# A nanobody against a bacterial DUF4162 domain-containing protein

The starting design is a 117-residue nanobody that meets its target, a bacterial DUF4162 domain-containing protein, with all three binding loops, CDR1, CDR2 and CDR3. All structures and outcomes here come from computation, and none has been checked by experiment.

Target sequence: MEEASQLCDRVAIIDKGKILMEGEPKKLVADNIGTEVVEIRLEDENQDAILEQLNEFNFTYERAGDTLYLFSNNGKELLHSIVDVKHTQLLHRPATMEDLFLKLTGRGLRE

Starting nanobody: QVQLVESGGGLVQAGDSLRLSCAASGRTIKFFAMGWFRQAPGKERERVASIFGINSIPDYADSVKGRFTISRDNAKRTLYLQMNTLKPEDTAVYYCAASPSREYDYWGQGTQVTVSS

Predicted structure:
Amino acid sequence: MEEASQLCDRVAIIDKGKILMEGEPKKLVADNIGTEVVEIRLEDENQDAILEQLNEFNFTYERAGDTLYLFSNNGKELLHSIVDVKHTQLLHRPATMEDLFLKLTGRGLRE
Amino acid sequence: QVQLVESGGGLVQAGDSLRLSCAASGRTIKFFAMGWFRQAPGKERERVASIFGINSIPDYADSVKGRFTISRDNAKRTLYLQMNTLKPEDTAVYYCAASPSREYDYWGQGTQVTVSS
């Protein structure tokens, strides 16, 4: 998301000098990670247990520090499965271009 | 819970083309990163090509750029590798791989590609 075109609703995702994707932001997000994110903040040793508990659901994910990001079109089913797991933060929200960048690169946009 | 099966390998002559396919079954791979890897006898497995999503630009190893093309068809749950202008050094077992994250967790059994002079 280092540059966006003025004339249309198209953006390019660029990382380390390479163009990874380009297209309409909402479509890129929906097509590549889905529409929803569930964030859960755990100690590192617990993240693998969450992934195993969710192994029958349709999702992709990325780790960033003590936070596990779960990408899906149906975040409620993920939430219902993990709500009783010990956590310091649990958030269900719409997916954004920042989430797509995180998934593609393993790094957050914010510095 | 995801199974990957490669096909399309075989014995060909240098300069020939070959198309590999990788069929996925089990849970959906719609948003998974996917790639092709290869391993020649006595060597370590190396990445050949990868693709992260529907509109992503593929990434290729330098040794295959301009000759190989990766593509995916999510409706058919299939990943492809078109290999043109094959060389004897392309001889290897080729593996399909997929990931719900950035590290590939699911691997196929491999398909042998042999390129003779």
């Amino acid at each position: 998301m280092e540059e966006a075109s003025q004339l249309c609703d198209r953006v390019a995702i660029i990382d380390k000098g390479k163009i990874l994707m380009e297209g309409e932001p909402k479509k890129l997000v929906a097509d590549n990670i889905g529409t929803e994110v569930v964030e859960i903040r755990l100690e590192d040793e617990n993240q693998d247990a969450i992934l195993e508990q969710l192994n029958e659901f349709n999702f992709t994910y990325e780790r960033a520090g003590d936070t596990l990001y779960l990408f899906s079109n149906n975040g409620k089913e993920l939430l219902h499965s993990i709500v009783d797991v010990k956590h310091t933060q649990l958030l269900h929200r719409p997916a954004t271009m920042e989430d797509l960048f995180l998934k593609l690169t393993g790094r957050g946009l914010r510095e | 819970q995801v199974q990957l099966v490669e096909s399309g390998g075989g014995l060909v002559q240098a300069g020939d083309s070959l198309r590999l396919s990788c069929a996925a079954s089990g849970r959906t791979i719609k948003f998974f990163a996917m790639g092709w890897f290869r391993q020649a006898p006595g060597k370590e497995r190396e990445r050949v090509a990868s693709i992260f999503g529907i509109n992503s630009i593929p990434d290729y190893a330098d040794s295959v750029k301009g000759r190989f093309t990766i593509s995916r068809d999510n409706a058919k749950r299939t990943l492809y590798l078109q290999m043109n202008t094959l060389k004897p050094e392309d001889t290897a077992v080729y593996y399909c791989a997929a990931s719900p994250s950035r590290e590939y967790d699911y691997w196929g059994q491999g398909t042998q590609v042999t390129v003779s002079s």

Residues are numbered sequentially along each chain, not by an antibody scheme. CDR1 lies across the target's 55–59 loop and the helix end around Asn32. CDR2 touches the same helix and pairs its backbone with target Leu20, while CDR3 pairs with target Tyr61. Every substitution is made in the nanobody and judged against the current lead, initially this starting design.

## Along the target's Thr60–Glu62 strand and nearby helices

What happens on changing arginine 102 to alanine in CDR3? Predicted affinity falls. The arginine rests against target Thr105 and Gly106, which a methyl group probably cannot reach, and the new design has no reliable placement.

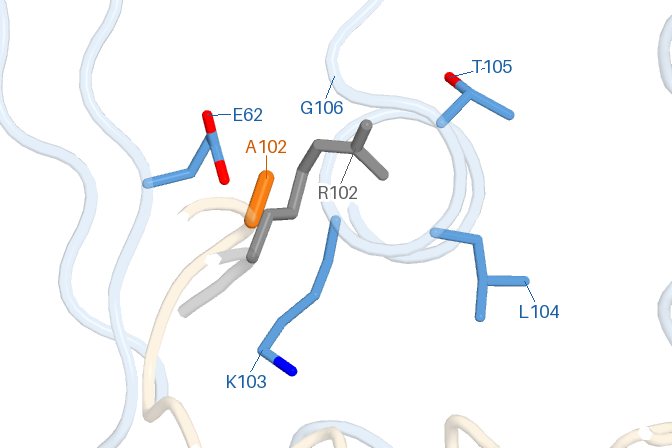
Arginine 102 to alanine near target Thr105 and Gly106, with the old side chain gray, the new one orange and target residues blue. Only one of the repeated predictions is pictured each time, with dashes for its possible hydrogen bonds; some don't hold up in repeat predictions, and the text doesn't count them.

How does phenylalanine 32 to leucine fare in CDR1? It comes out far behind in the prediction. The ring lies against target Thr60, and with leucine no dependable complex emerges, suggesting that hydrophobicity alone is not enough.

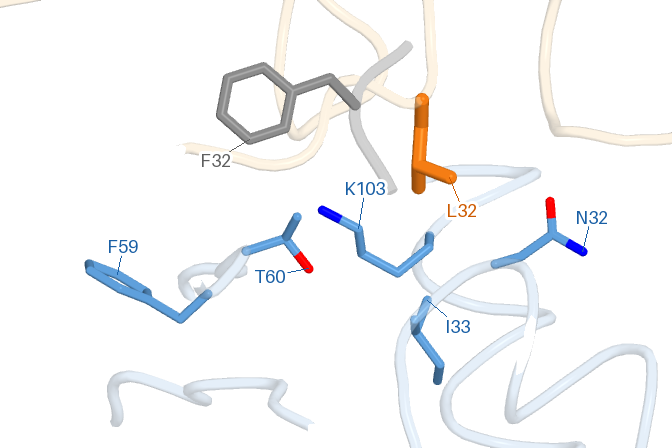
Phenylalanine 32 to leucine beside target Phe59 and Thr60.

What about isoleucine 54 to serine in CDR2, together with serine 101 to leucine in CDR3? This design is predicted to bind much worse. In the lead, Ile54 touches target Asp31, and Ser101 hydrogen-bonds to target Glu62 and the Tyr61 backbone. The pair leaves the binding position uncertain, and either substitution could be responsible.

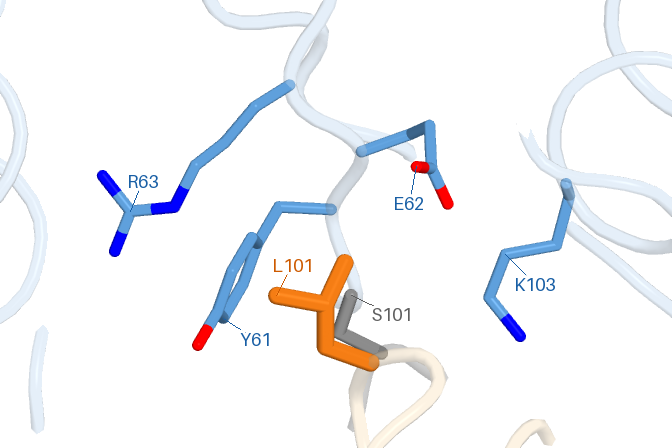
Serine 101 to leucine near target Tyr61 and Glu62.

What does arginine 102 to asparagine do? The design is less likely to bind, by the model. Asparagine still touches target Thr105 and Gly106 and adds hydrogen bonds to Thr105 and Glu62. However, the nanobody's Ser101 loses its bonds to target Tyr61 and Glu62, which may outweigh the gains.

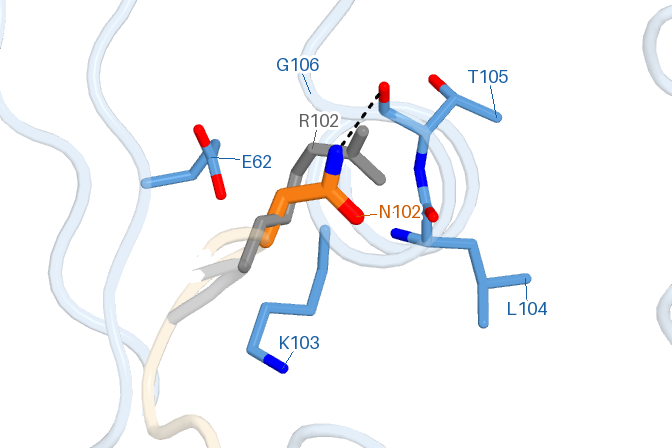
Arginine 102 to asparagine near target Glu62, Thr105 and Gly106.

What follows from phenylalanine 31 to leucine in CDR1? Predicted affinity falls. The ring spans target Asp31 through Gly34, whereas leucine covers only Asn32 and Ile33, so breadth seems to matter. The nanobody's Arg27 also loses its bond to the target's Phe57 backbone.

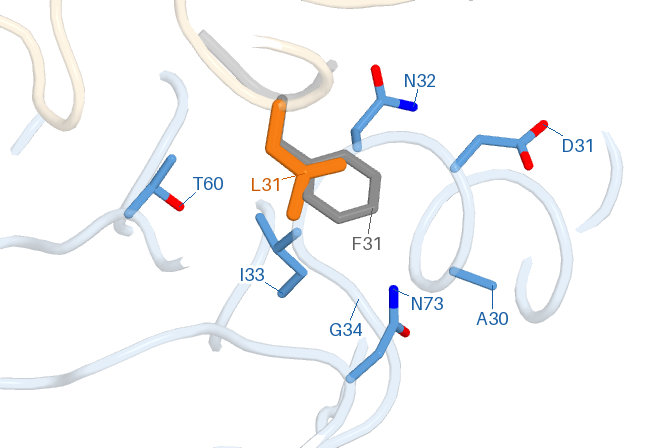
Phenylalanine 31 to leucine beside target Asp31 through Gly34.

And serine 101 to tryptophan? It is far less likely to bind, by the model, which cannot place it with confidence. A bulky indole replaces the hydroxyl serving target Tyr61 and Glu62, and probably crowds the strand.

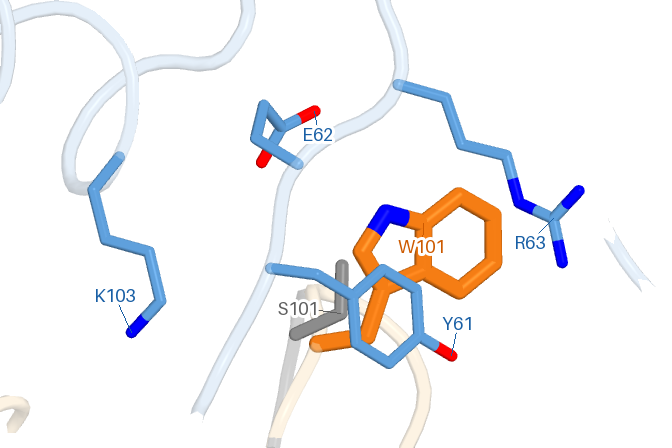
Serine 101 to tryptophan near target Tyr61 and Glu62.

## Around target Asn32, Asn58 and Tyr61

How does threonine 28 to proline in CDR1 fare alongside asparagine 55 to aspartate in CDR2? The pair comes out ahead in the prediction and becomes the current lead. Proline keeps threonine's contact with target Asn58. Aspartate keeps the contact with target Leu28 and adds hydrogen bonds to Asn32, despite the like charge of target Asp31 nearby. Some contacts with target Phe57 and Leu20 lapse, and this design cannot divide the credit between its substitutions.

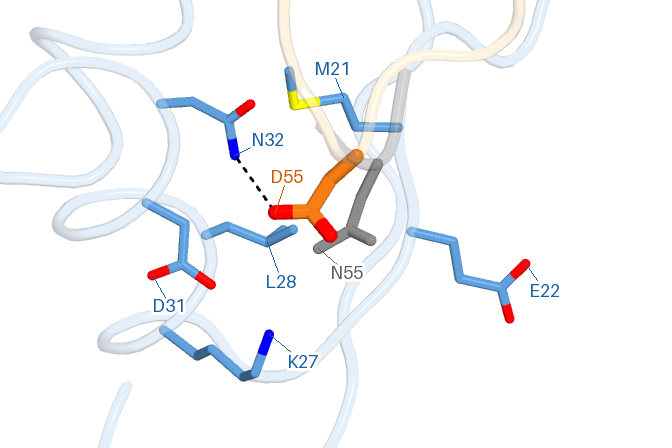
Asparagine 55 to aspartate among target Lys27, Leu28, Asp31 and Asn32.

What if arginine 27 to asparagine in CDR1 is combined with serine 101 to leucine? Predicted affinity falls sharply, and no convincing arrangement is found. Arg27 bonds to the backbone of target Asn55 and Phe59, and Ser101 to target Tyr61 and Glu62. Both anchors change at once, so neither substitution can be singled out.

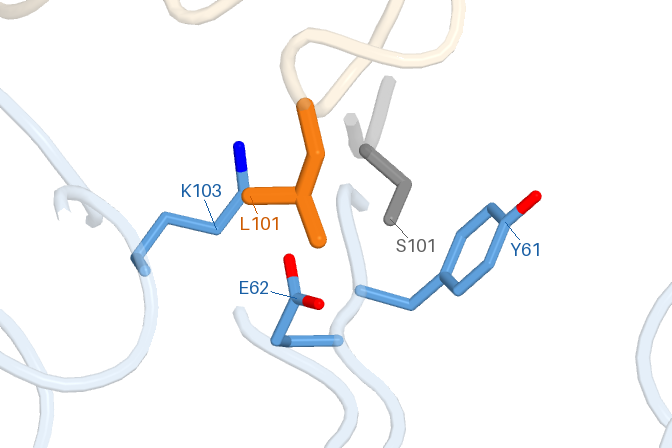
Serine 101 to leucine near target Tyr61 and Glu62, with the variant laid onto the earlier design's pose.

How does serine 101 to glycine compare? It is predicted to bind worse. Glycine makes a backbone bond to target Arg107 but gives up serine's contacts with Tyr61 and Glu62. The nanobody's Arg102 also loses contact with target Leu104 and Thr105. Smallness alone apparently does not suffice.

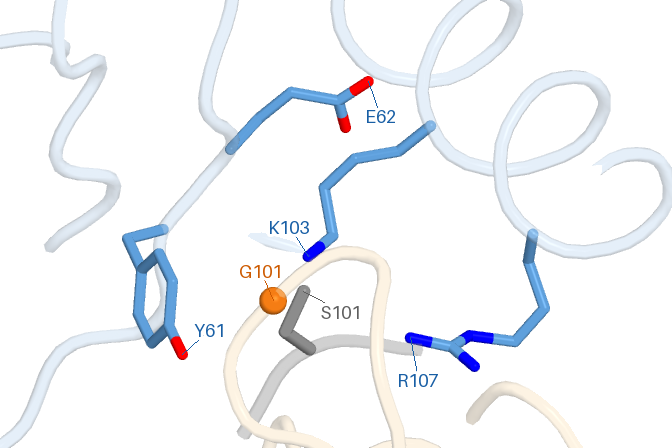
Serine 101 to glycine near target Tyr61, Glu62 and Arg107.

What comes of lysine 30 to serine in CDR1? Predicted affinity rises, and this design becomes the current lead. Lysine only grazes target Asp31, while serine hydrogen-bonds to target Asn58. The nanobody's Phe31 now reaches target Asn73, and its Arg102 forms a salt bridge with target Glu62. These gains plausibly outweigh lost packing on target Thr60 and Thr105.

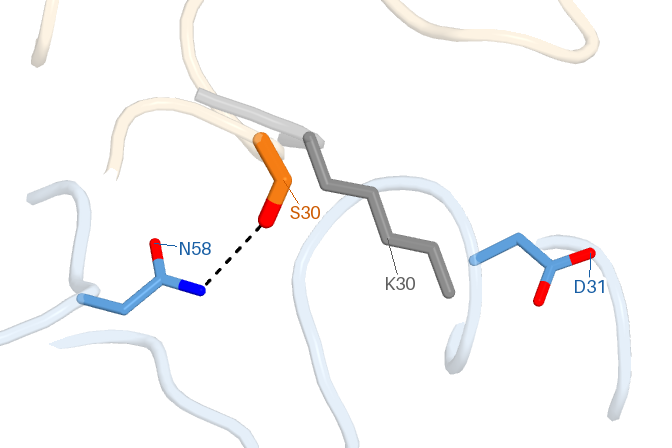
Lysine 30 to serine near target Asp31 and Asn58.

## CDR3 and the edge of CDR2

What does serine 101 to glycine do in this lead? It comes out far behind in the prediction. The backbone bond to target Arg107, which serine now also makes, survives, but the packing and hydrogen bond at target Tyr61 vanish. That again suggests the hydroxyl matters.

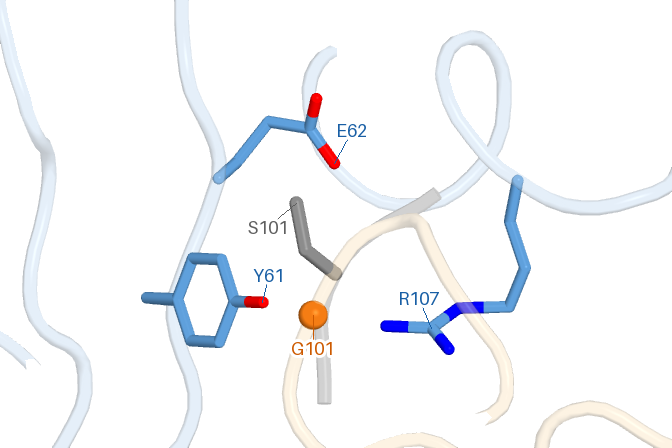
Serine 101 to glycine beside target Tyr61 and Arg107.

What about aspartate 59 to tryptophan in CDR2, with arginine 102 to lysine? The design is predicted to bind much worse. Neither residue at position 59 touches the target consistently. Lysine stays against target Glu62 but loses arginine's salt bridge there and its bond to the target's Leu102 backbone. Arginine's forked tip may be needed, although the tryptophan could also contribute.

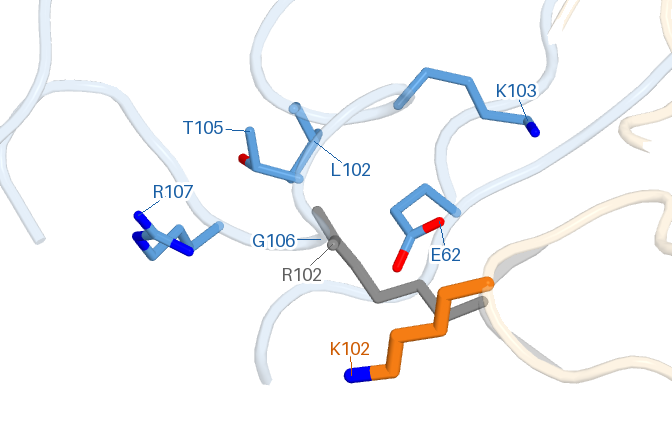
Arginine 102 to lysine near target Glu62, Leu102 and Arg107.

## CDR1 and CDR2

How does arginine 27 to histidine fare? It is less likely to bind, by the model. Arginine bonds to the backbone of target Phe57 and Phe59, while histidine merely leans on target Glu56, probably lacking the reach.

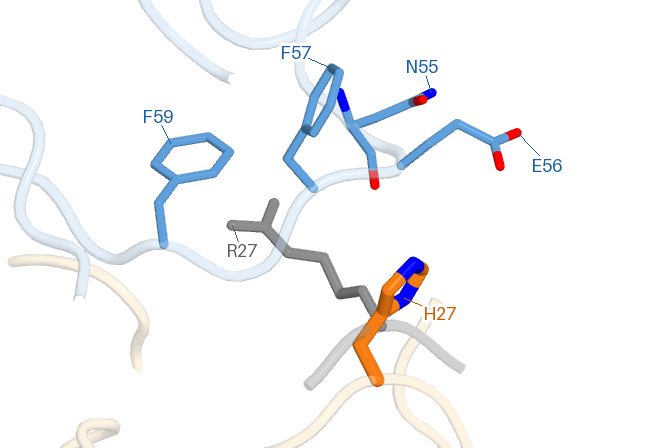
Arginine 27 to histidine near target Glu56, Phe57 and Phe59.

What happens with the reversal, aspartate 55 to asparagine? Predicted affinity falls. Asparagine only brushes the target, losing the Asn32 hydrogen bond and Leu28 packing, and the nanobody's Arg102 loses its bridge to target Glu62. This supports a contribution from aspartate itself, perhaps as the stronger hydrogen-bond acceptor.

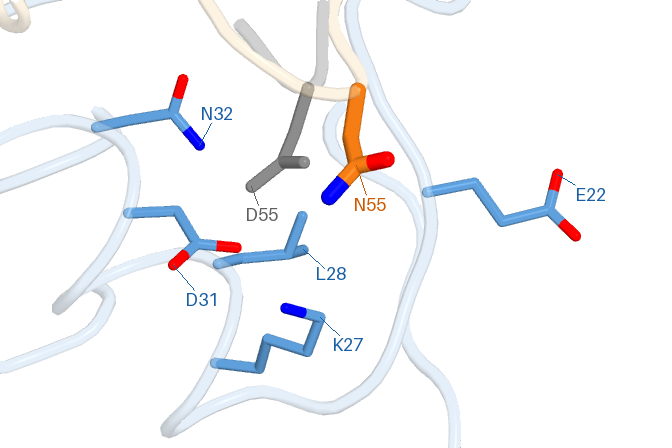
Aspartate 55 to asparagine near target Lys27, Leu28 and Asn32.

And proline 28 to glycine? It comes out behind in the prediction. Packing on target Asn58 gives way to a backbone hydrogen bond, and the nanobody's Arg27 loses its bond to target Phe59. Glycine may leave the loop too flexible.

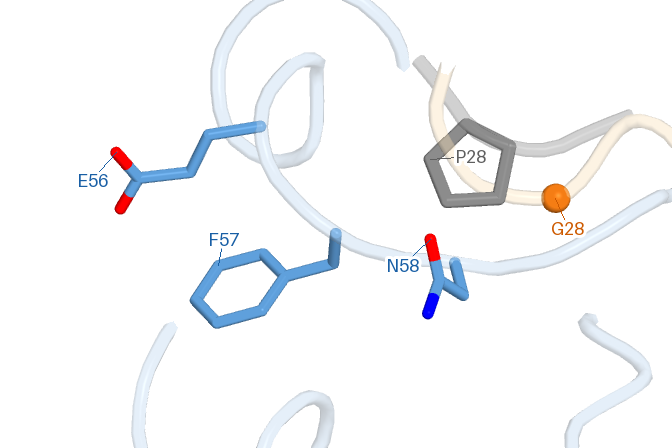
Proline 28 to glycine beside target Phe57 and Asn58.

What results from serine 56 to tryptophan with aspartate 59 to valine, both in CDR2? Predicted affinity falls steeply, with no trustworthy placement. Ser56 sits against target Met21, where tryptophan may not fit, and Asp59 has no lasting contact in this lead. Their effects cannot be separated.

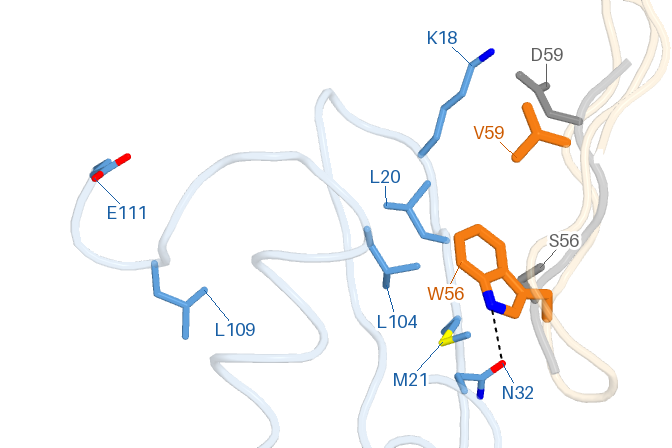
Serine 56 to tryptophan and aspartate 59 to valine near target Lys18, Leu20 and Met21.

How does isoleucine 54 to proline compare? It is predicted to bind better and becomes the current lead. Isoleucine packs against target Asp31, while proline nestles against both Asp31 and Asn32. Its ring may also steady the CDR2 turn.

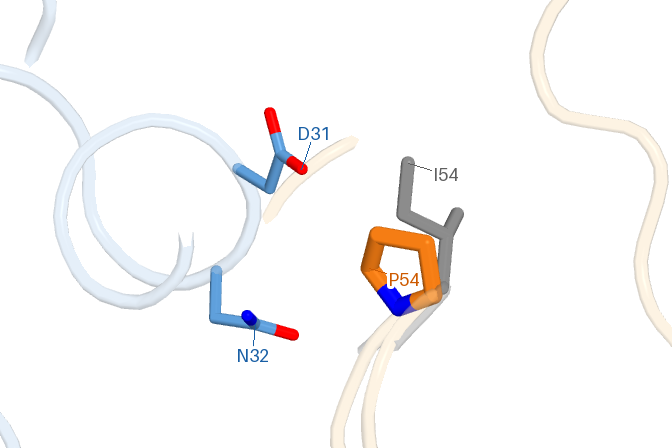
Isoleucine 54 to proline beside target Asp31 and Asn32.

What does phenylalanine 32 to aspartate do? It comes out behind in the prediction. Aspartate scarcely reaches target Thr60, and the nanobody's Arg27 and Ser30 lose their hydrogen bonds to the target's 57–59 stretch. Since leucine also loses here, the ring may help seat all of CDR1.

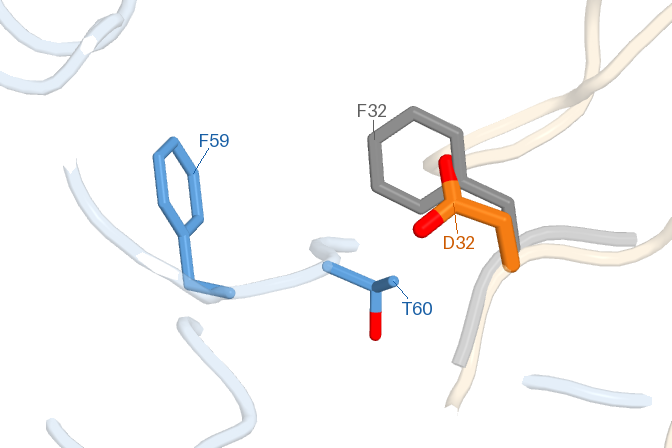
Phenylalanine 32 to aspartate near target Phe59 and Thr60.

## The interface as a whole

The best design carries threonine 28 to proline, lysine 30 to serine, isoleucine 54 to proline and asparagine 55 to aspartate. It is predicted to bind far better than the starting design, with moderate confidence in the modelled interface.

Final nanobody: QVQLVESGGGLVQAGDSLRLSCAASGRPISFFAMGWFRQAPGKERERVASIFGPDSIPDYADSVKGRFTISRDNAKRTLYLQMNTLKPEDTAVYYCAASPSREYDYWGQGTQVTVSS

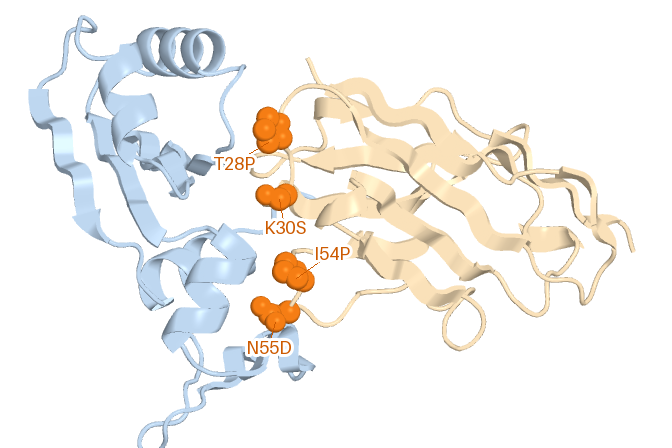
The final complex, with the target pale blue, the nanobody pale orange and side chains that differ from the start as orange spheres.

In CDR1, the predictions favor a long hydrogen-bond donor, Arg27, for the target's loop backbone, and compact Pro28 and Ser30 against target Asn58. They also favor the aromatic rings of Phe31, over the target's helix end, and Phe32, on target Thr60.

In CDR2, they favor Pro54 and Asp55 around target Asn32, with the aspartate also forming a salt bridge to target Lys27 in the final model. The nanobody's Phe52 covers a largely hydrophobic patch, and its Ile57 and Pro100 pair with target strands, though none of these is varied.

In CDR3, they favor the small hydroxyl side chain of Ser101 at target Tyr61, and Arg102 beside target Glu62. They weigh against bulk or glycine at nanobody position 101, shorter side chains at 27 and 102, glycine at 28, and loss of the ring at 31 or 32.